# Mutating a nanobody against an ArpU family transcriptional regulator

The target is an ArpU family transcriptional regulator from the Bacillus cereus group.

Target sequence: MERQLTLLPAIDDKKVQKDLLDEDERKIVERKFLTNERVKDSDVYHDLLLKKTYFYEKKQSAVKLIATALGII

Starting nanobody, numbered sequentially: QVQLQESGGGLVQAGGSLRLSCAGSGRTSGIVLTAWFRQAPGKEREFVSSITKGGSFTVYRDSVKGRFTIARDNAANAVYLQMNSLKPEDTAVYYCAALSRSELRYYWGQGTQVTVSS

Modelled complex:
């Protein structure tokens, strides 16, 4: 949670989304992190028709790519 | 496997400029980000700047912002670091690093020495 909040400005950046994230990573970021409402992970992967394990793999990949691009990790 | 070669380092007086180049070869299609790091003797390697493959998102460490500019030439498969207003504390070996999407790890060049005299 805290690490993801530090990344929020970069996550919301359309250039980051376009240049760094694949399509599934972008969809997950938009549904989970870029809304005013708390959204359960299960609601996101059910709505996106993604298997649970694949969803978590892509969510982790998106966060790691953004953090790496920012020089944080 | 991707291979990176840095060039453009050298000796320059404080206030001067240098342009570093990072030429990529080999398996470059899976690279999503290129970054510059630097390491002074006895210190840990530190992040300097990064640029995405598309070139639209760039990051700079605070101490170089406004002085250094990262740019990409995808036709040449090259990334550049323009370093202006150089200071003695910028003295270091500068490394180019390329991030593989599939492995989520950096591949590193051999480094180029930058020495800024007062």
């Amino acid at each position: 949670m805290e690490r993801q909040l530090t990344l929020l400005p970069a996550i919301d950046d359309k250039k980051v989304q376009k240049d760094l994230l694949d399509e599934d990573e972008r969809k997950i970021v938009e549904r989970k992190f870029l809304t005013n409402e708390r959204v359960k992970d299960s609601d996101v992967y059910h709505d996106l028709l993604l298997k649970k394990t694949y969803f978590y793999e892509k969510k982790q990949s998106a966060v790691k790519l953004i953090a790496t691009a920012l020089g944080i990790i | 496997q991707v291979q990176l070669q840095e060039s453009g380092g050298g000796l320059v007086q404080a206030g001067g400029s240098l342009r570093l180049s990072c030429a990529g070869s080999g398996r470059t299609s899976g690279i999503v980000l290129t970054a510059w790091f630097r390491q002074a003797p006895g210190k840990e390697r530190e992040f300097v700047s990064s640029i995405t493959k598309g070139g639209s998102f760039t990051v700079y460490r605070d101490s170089v912002k406004g002085r250094f500019t990262i740019a990409r030439d995808n036709a040449a498969n090259a990334v550049y670091l323009q370093m202006n207003s150089l200071k003695p504390e910028d003295t270091a070996v500068y490394y180019c690093a390329a991030l593989s999407r599939s492995e989520l790890r950096y591949y590193w060049g051999q480094g180029t020495q930058v020495t800024v005299s007062s």

All structures and binding effects here are computer predictions, not measurements.

## L to R at position 33, S to F at 56, R to Y at 101, L to I at 104

Computed binding goes down sharply from the starting design, and the variant cannot be placed reliably. Binder L33 originally rests against target T68 and A69, while R101 forms salt bridges with target D22 and E25. Burying one charge and removing another could both hurt.

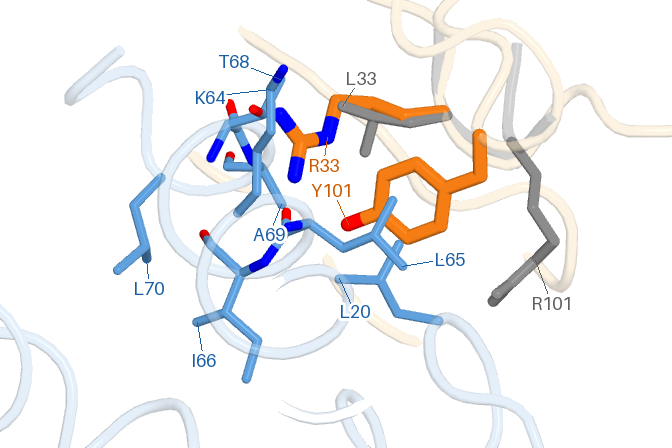
R to Y at 101 and L to R at 33, overlaid on the earlier pose near target L20, T68 and A69 (old side chains gray, new orange, target blue). Throughout, dashed lines are the polar contacts of just the one model drawn; only those that persist from model to model count as bonds in the text.

## S to H at position 56

This mutation is predicted to boost binding, making it the running best. Histidine keeps serine's backbone and side-chain hydrogen bonds to target D19 and its contact with K15. The ring also lies against D19, so the gain probably comes from extra packing with the polar bonds intact.

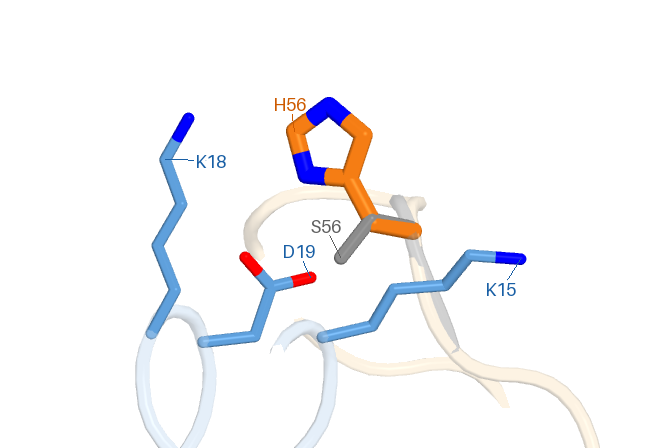
S to H at 56, beside target K15, K18 and D19.

## L to F at position 99

The predicted effect is neutral, so the running best stands. Leucine touches target T68, and the larger phenylalanine also reaches K64 and L65. However, binder L104 loses L65, suggesting that packing is mostly redistributed.

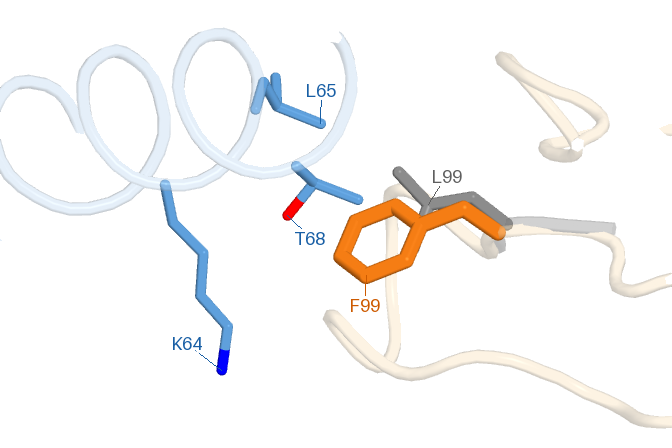
L to F at 99, beside target K64, L65 and T68.

## F to W at position 57, L to F at 99

Computed binding goes up, and both mutations join the running best. Binder F57 touches target D13, V16 and L70; tryptophan gives up D13 but adds the nonpolar A10, I11, L20, I66 and A69. Binder F99 meets target L65 and T68. Since F99 alone makes little difference, the broad indole ring probably helps, perhaps in concert with it.

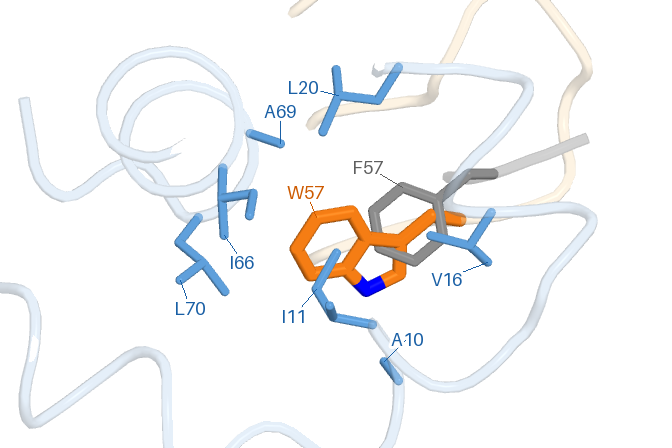
F to W at 57, among target A10, I11, V16, L20 and L70.

## F to M at position 99, R to F at 101

The pair is predicted to be severely damaging, and no dependable complex emerges. Methionine replaces the ring against target L65 and T68. The likelier problem is F101, which cannot reproduce arginine's salt bridges or its hydrogen bond to the target's L20 backbone.

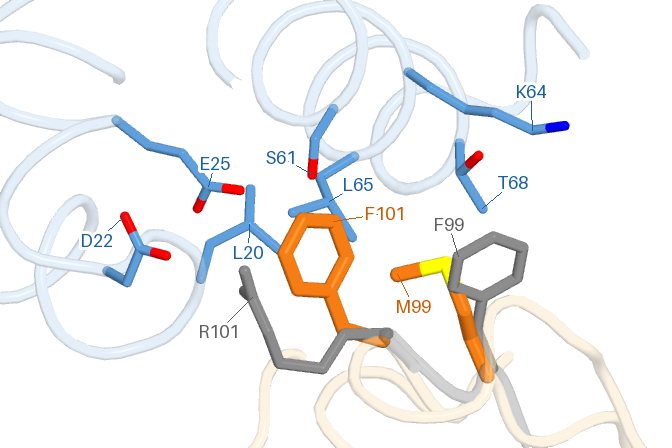
R to F at 101 and F to M at 99, overlaid on the earlier pose near target D22, E25 and L65.

## L to I at position 33, S to W at 50, G to N at 54, F to D at 99

Computed binding falls far below the running best, leaving the pose uncertain. Tryptophan may not fit where binder S50 hydrogen-bonds to the target's A69 backbone, and aspartate would put charge against target L65. The individual effects cannot be separated.

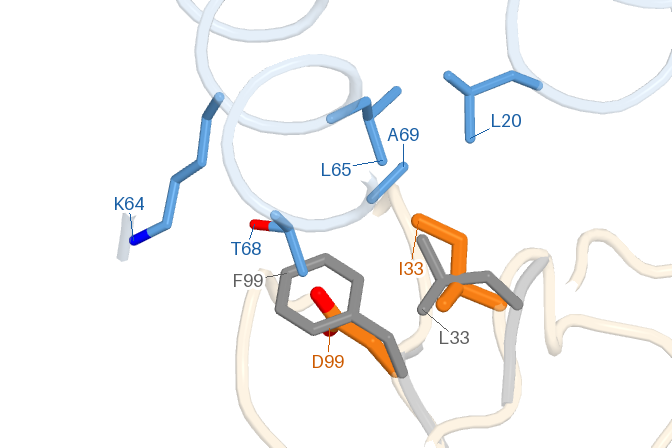
L to I at 33 and F to D at 99, overlaid on the earlier pose near target L65, T68 and A69.

## G to R at position 54, H to S at 56

These mutations are predicted to be tolerated, without a gain, and are not kept. Whereas glycine only grazes target D19, R54 lies against it, bonds to it through the binder backbone, and hydrogen-bonds to the target's K18 backbone. S56 retains histidine's contacts. The additions may offset losing histidine's earlier advantage.

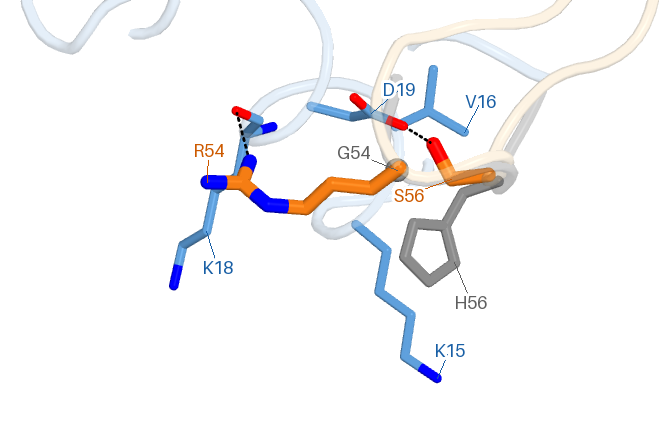
H to S at 56 and G to R at 54, beside target K15, K18 and D19.

## T to L at position 52, H to S at 56

Here the predicted effect is negative. Leucine touches target D19 and L20 but lacks threonine's hydroxyl for bonding to D19. The binder's backbone bonds from positions 55 and 56 to D19 also vanish. A weakened polar network is a reasonable explanation, though both mutations may contribute.

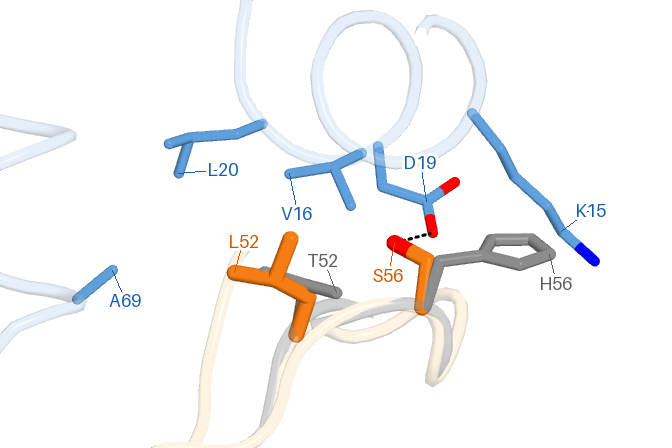
H to S at 56 and T to L at 52, beside target V16, D19 and L20.

## T to N at position 52, R to Y at 101, L to S at 104, Y to F at 106

This set is predicted to diminish binding greatly and gives no trustworthy pose. It removes binder R101's charge while altering the residues facing target D19, K64 and T68, plausibly disturbing several supports at once.

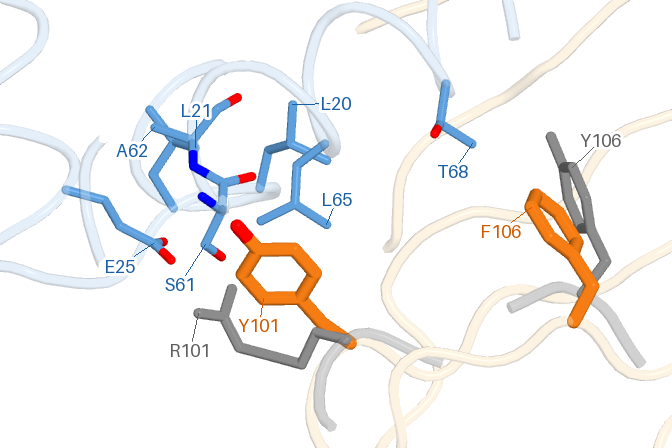
R to Y at 101 and Y to F at 106, overlaid on the earlier pose near target E25, L65 and T68.

## G to Y at position 54, Y to H at 106

Computed binding goes down. Binder Y54 gains packing and a backbone hydrogen bond with target D19, but the smaller H106 hardly reaches target T68, where tyrosine sat. That loss may outweigh the gains, although replacing a flexible glycine could carry its own cost.

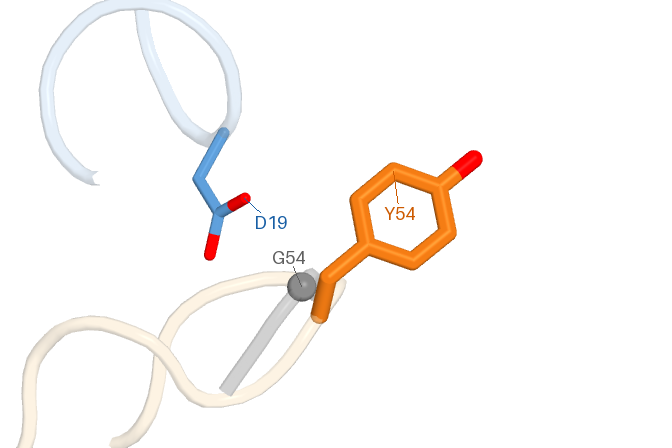
G to Y at 54, beside target D19.

## V to A at position 32, F to W at 99, R to T at 101, Y to F at 106

The predicted effect is strongly negative, with no reliable structure to inspect. Threonine is too short and uncharged to replace arginine at target D22 and E25. Less bulk against target L20 and more against L65 may compound the problem.

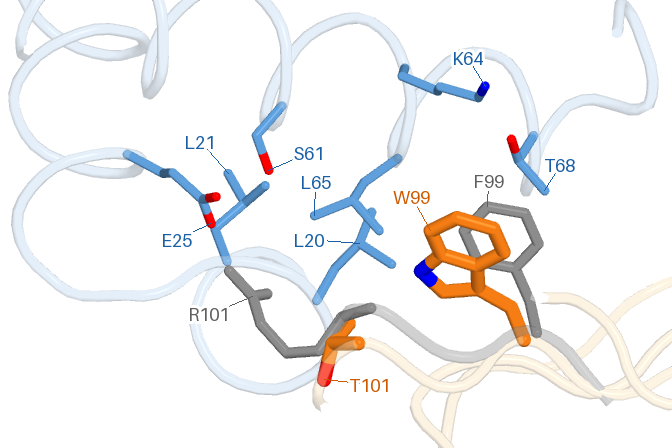
R to T at 101 and F to W at 99, overlaid on the earlier pose near target E25, L65 and T68.

## K to F at position 53, V to E at 59

Together these are predicted to diminish binding. Binder position 53 has no stable target contact either way, and 59 still touches target L70, so contacts alone do not explain the drop. A carboxylate may simply be a poorer neighbor for leucine than valine is.

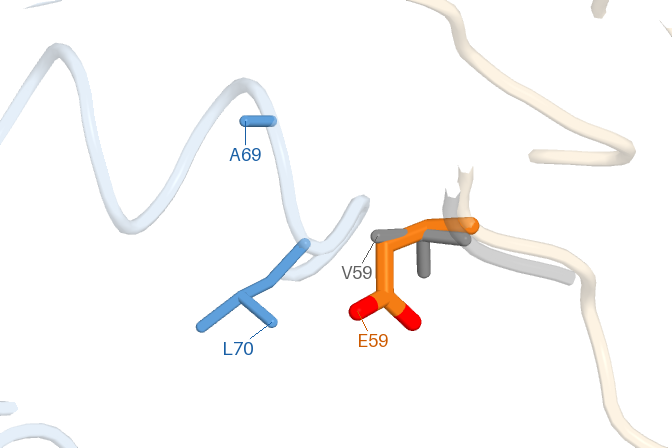
V to E at 59, beside target A69 and L70.

## S to G at position 50, Y to F at 106

Computed binding drops steeply, and the nanobody's placement becomes uncertain. Both mutations remove a hydroxyl. That of binder S50 bonds to the target's A69 backbone, making it a natural suspect, but a role for the Y106 hydroxyl cannot be excluded.

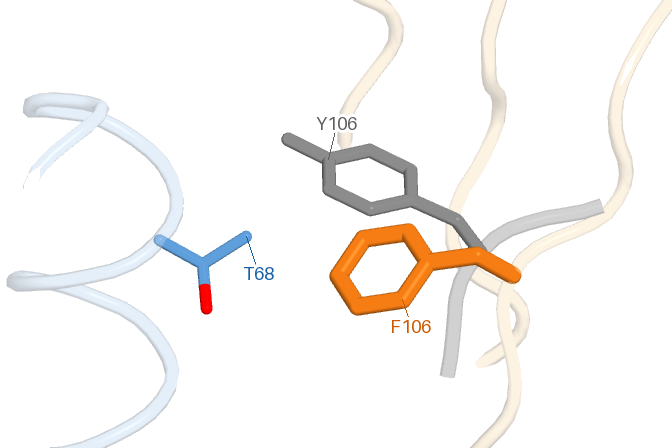
Y to F at 106, overlaid on the earlier pose near target T68.

## T to R at position 52, K to F at 53, G to L at 55, R to Q at 101

This variant is predicted to be very damaging and yields no convincing complex. Bulky residues may crowd the loop where binder T52 and G55 bond to target D19. Glutamine can form hydrogen bonds, but cannot supply R101's salt bridges.

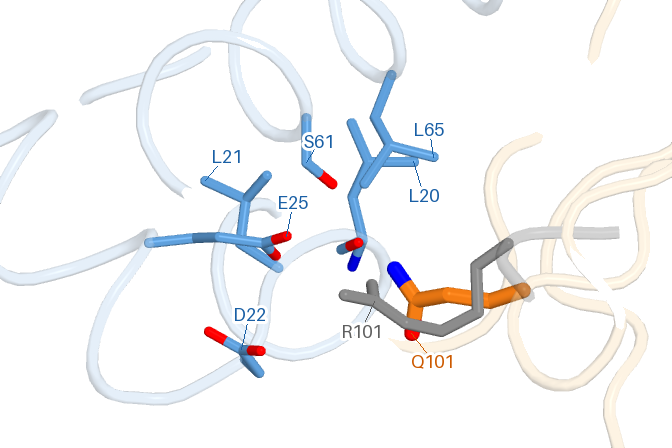
R to Q at 101, overlaid on the earlier pose near target L20, D22 and E25.

## L to I at position 33, K to S at 53, G to I at 55, V to I at 59

Computed binding goes down by a wide margin. Binder I33 adds contact with target L20, and I55 lies against target K15, V16 and D19. Yet binder T52 loses both its hydrogen bond and its packing with D19. A branched residue replacing G55 may distort this loop.

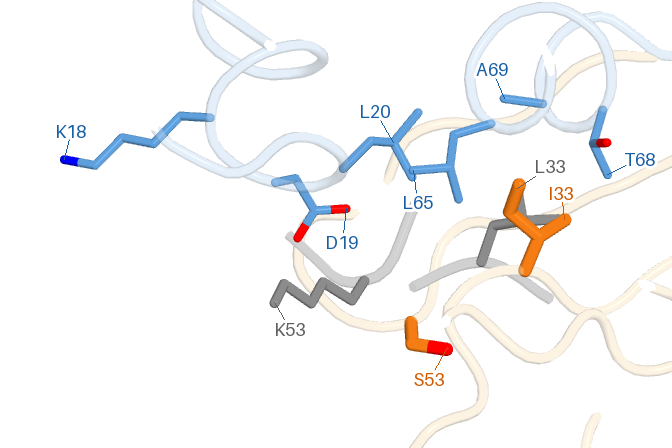
L to I at 33 and K to S at 53, near target D19, L20, T68 and A69.

## W to E at position 57

The mutation is predicted to be damaging. Glutamate leaves tryptophan's hydrophobic patch for target Q17, K18 and D19, making hydrogen bonds but approaching D19's like charge. The pose shifts, and binder L33 and F47 lose contacts with target T68, A69 and G71. Negative charge appears ill-suited to the original site.

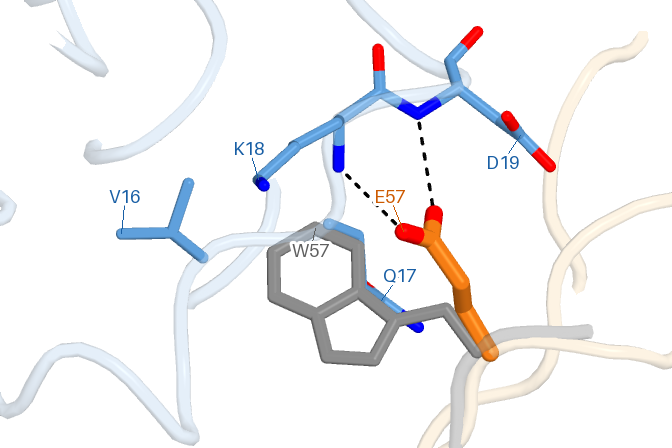
W to E at 57, with the old binder overlaid on the new pose near target Q17, K18 and D19.

## S to D at position 29, L to V at 33, W to L at 57, S to E at 102

This combination is predicted to be advantageous and becomes the running best. Binder V33 keeps target T68 and A69, L57 retains only target V16, and neither new acidic residue makes a lasting contact. Elsewhere, binder T52, F99 and L104 gain packing with target L20, K64 and L65, respectively. Smaller side chains may let the loops settle better, but no single mutation can be credited.

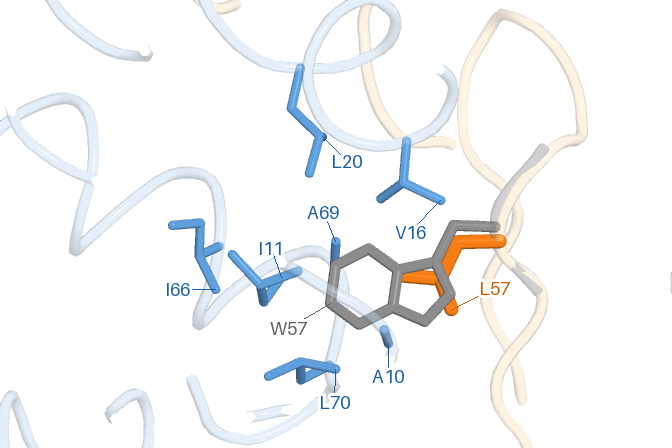
W to L at 57, among target A10, I11, V16, L20 and L70.

## The overall best design

Overall best sequence: QVQLQESGGGLVQAGGSLRLSCAGSGRTDGIVVTAWFRQAPGKEREFVSSITKGGHLTVYRDSVKGRFTIARDNAANAVYLQMNSLKPEDTAVYYCAAFSREELRYYWGQGTQVTVSS

It carries D29, V33, H56, L57, F99 and E102, and its computed binding is far above that of the starting nanobody.

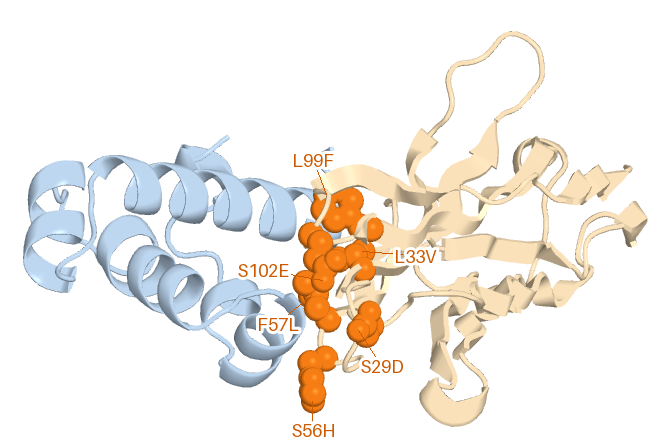
The whole complex, with the target pale blue, the binder pale orange and side chains that differ from the start as orange spheres.

## What this target wants from a binder

The predictions favor two polar anchors. In CDR2, binder T52, H56 and the backbones of G54 and G55 hydrogen-bond to target D19. In CDR3, R101 pairs with target D22 and E25. Every variant replacing that arginine fares far worse, although each also carries other mutations.

Around these anchors, the predictions favor nonpolar binder side chains: V32 against target L20, V33 against T68 and A69, F47 against G71, V59 against L70, and F99 and L104 against L65. Binder position 57 accommodates tryptophan or leucine, so hydrophobic character seems more important than size. S50 and Y106 look worth keeping, though neither is tested alone.

The predictions argue against negative charge at binder position 57 and, less directly, against charge at 33, 59 or 99 and bulk at 50, 52 or 55. Extra packing appears to be a poor trade when it costs hydrogen bonds to target D19.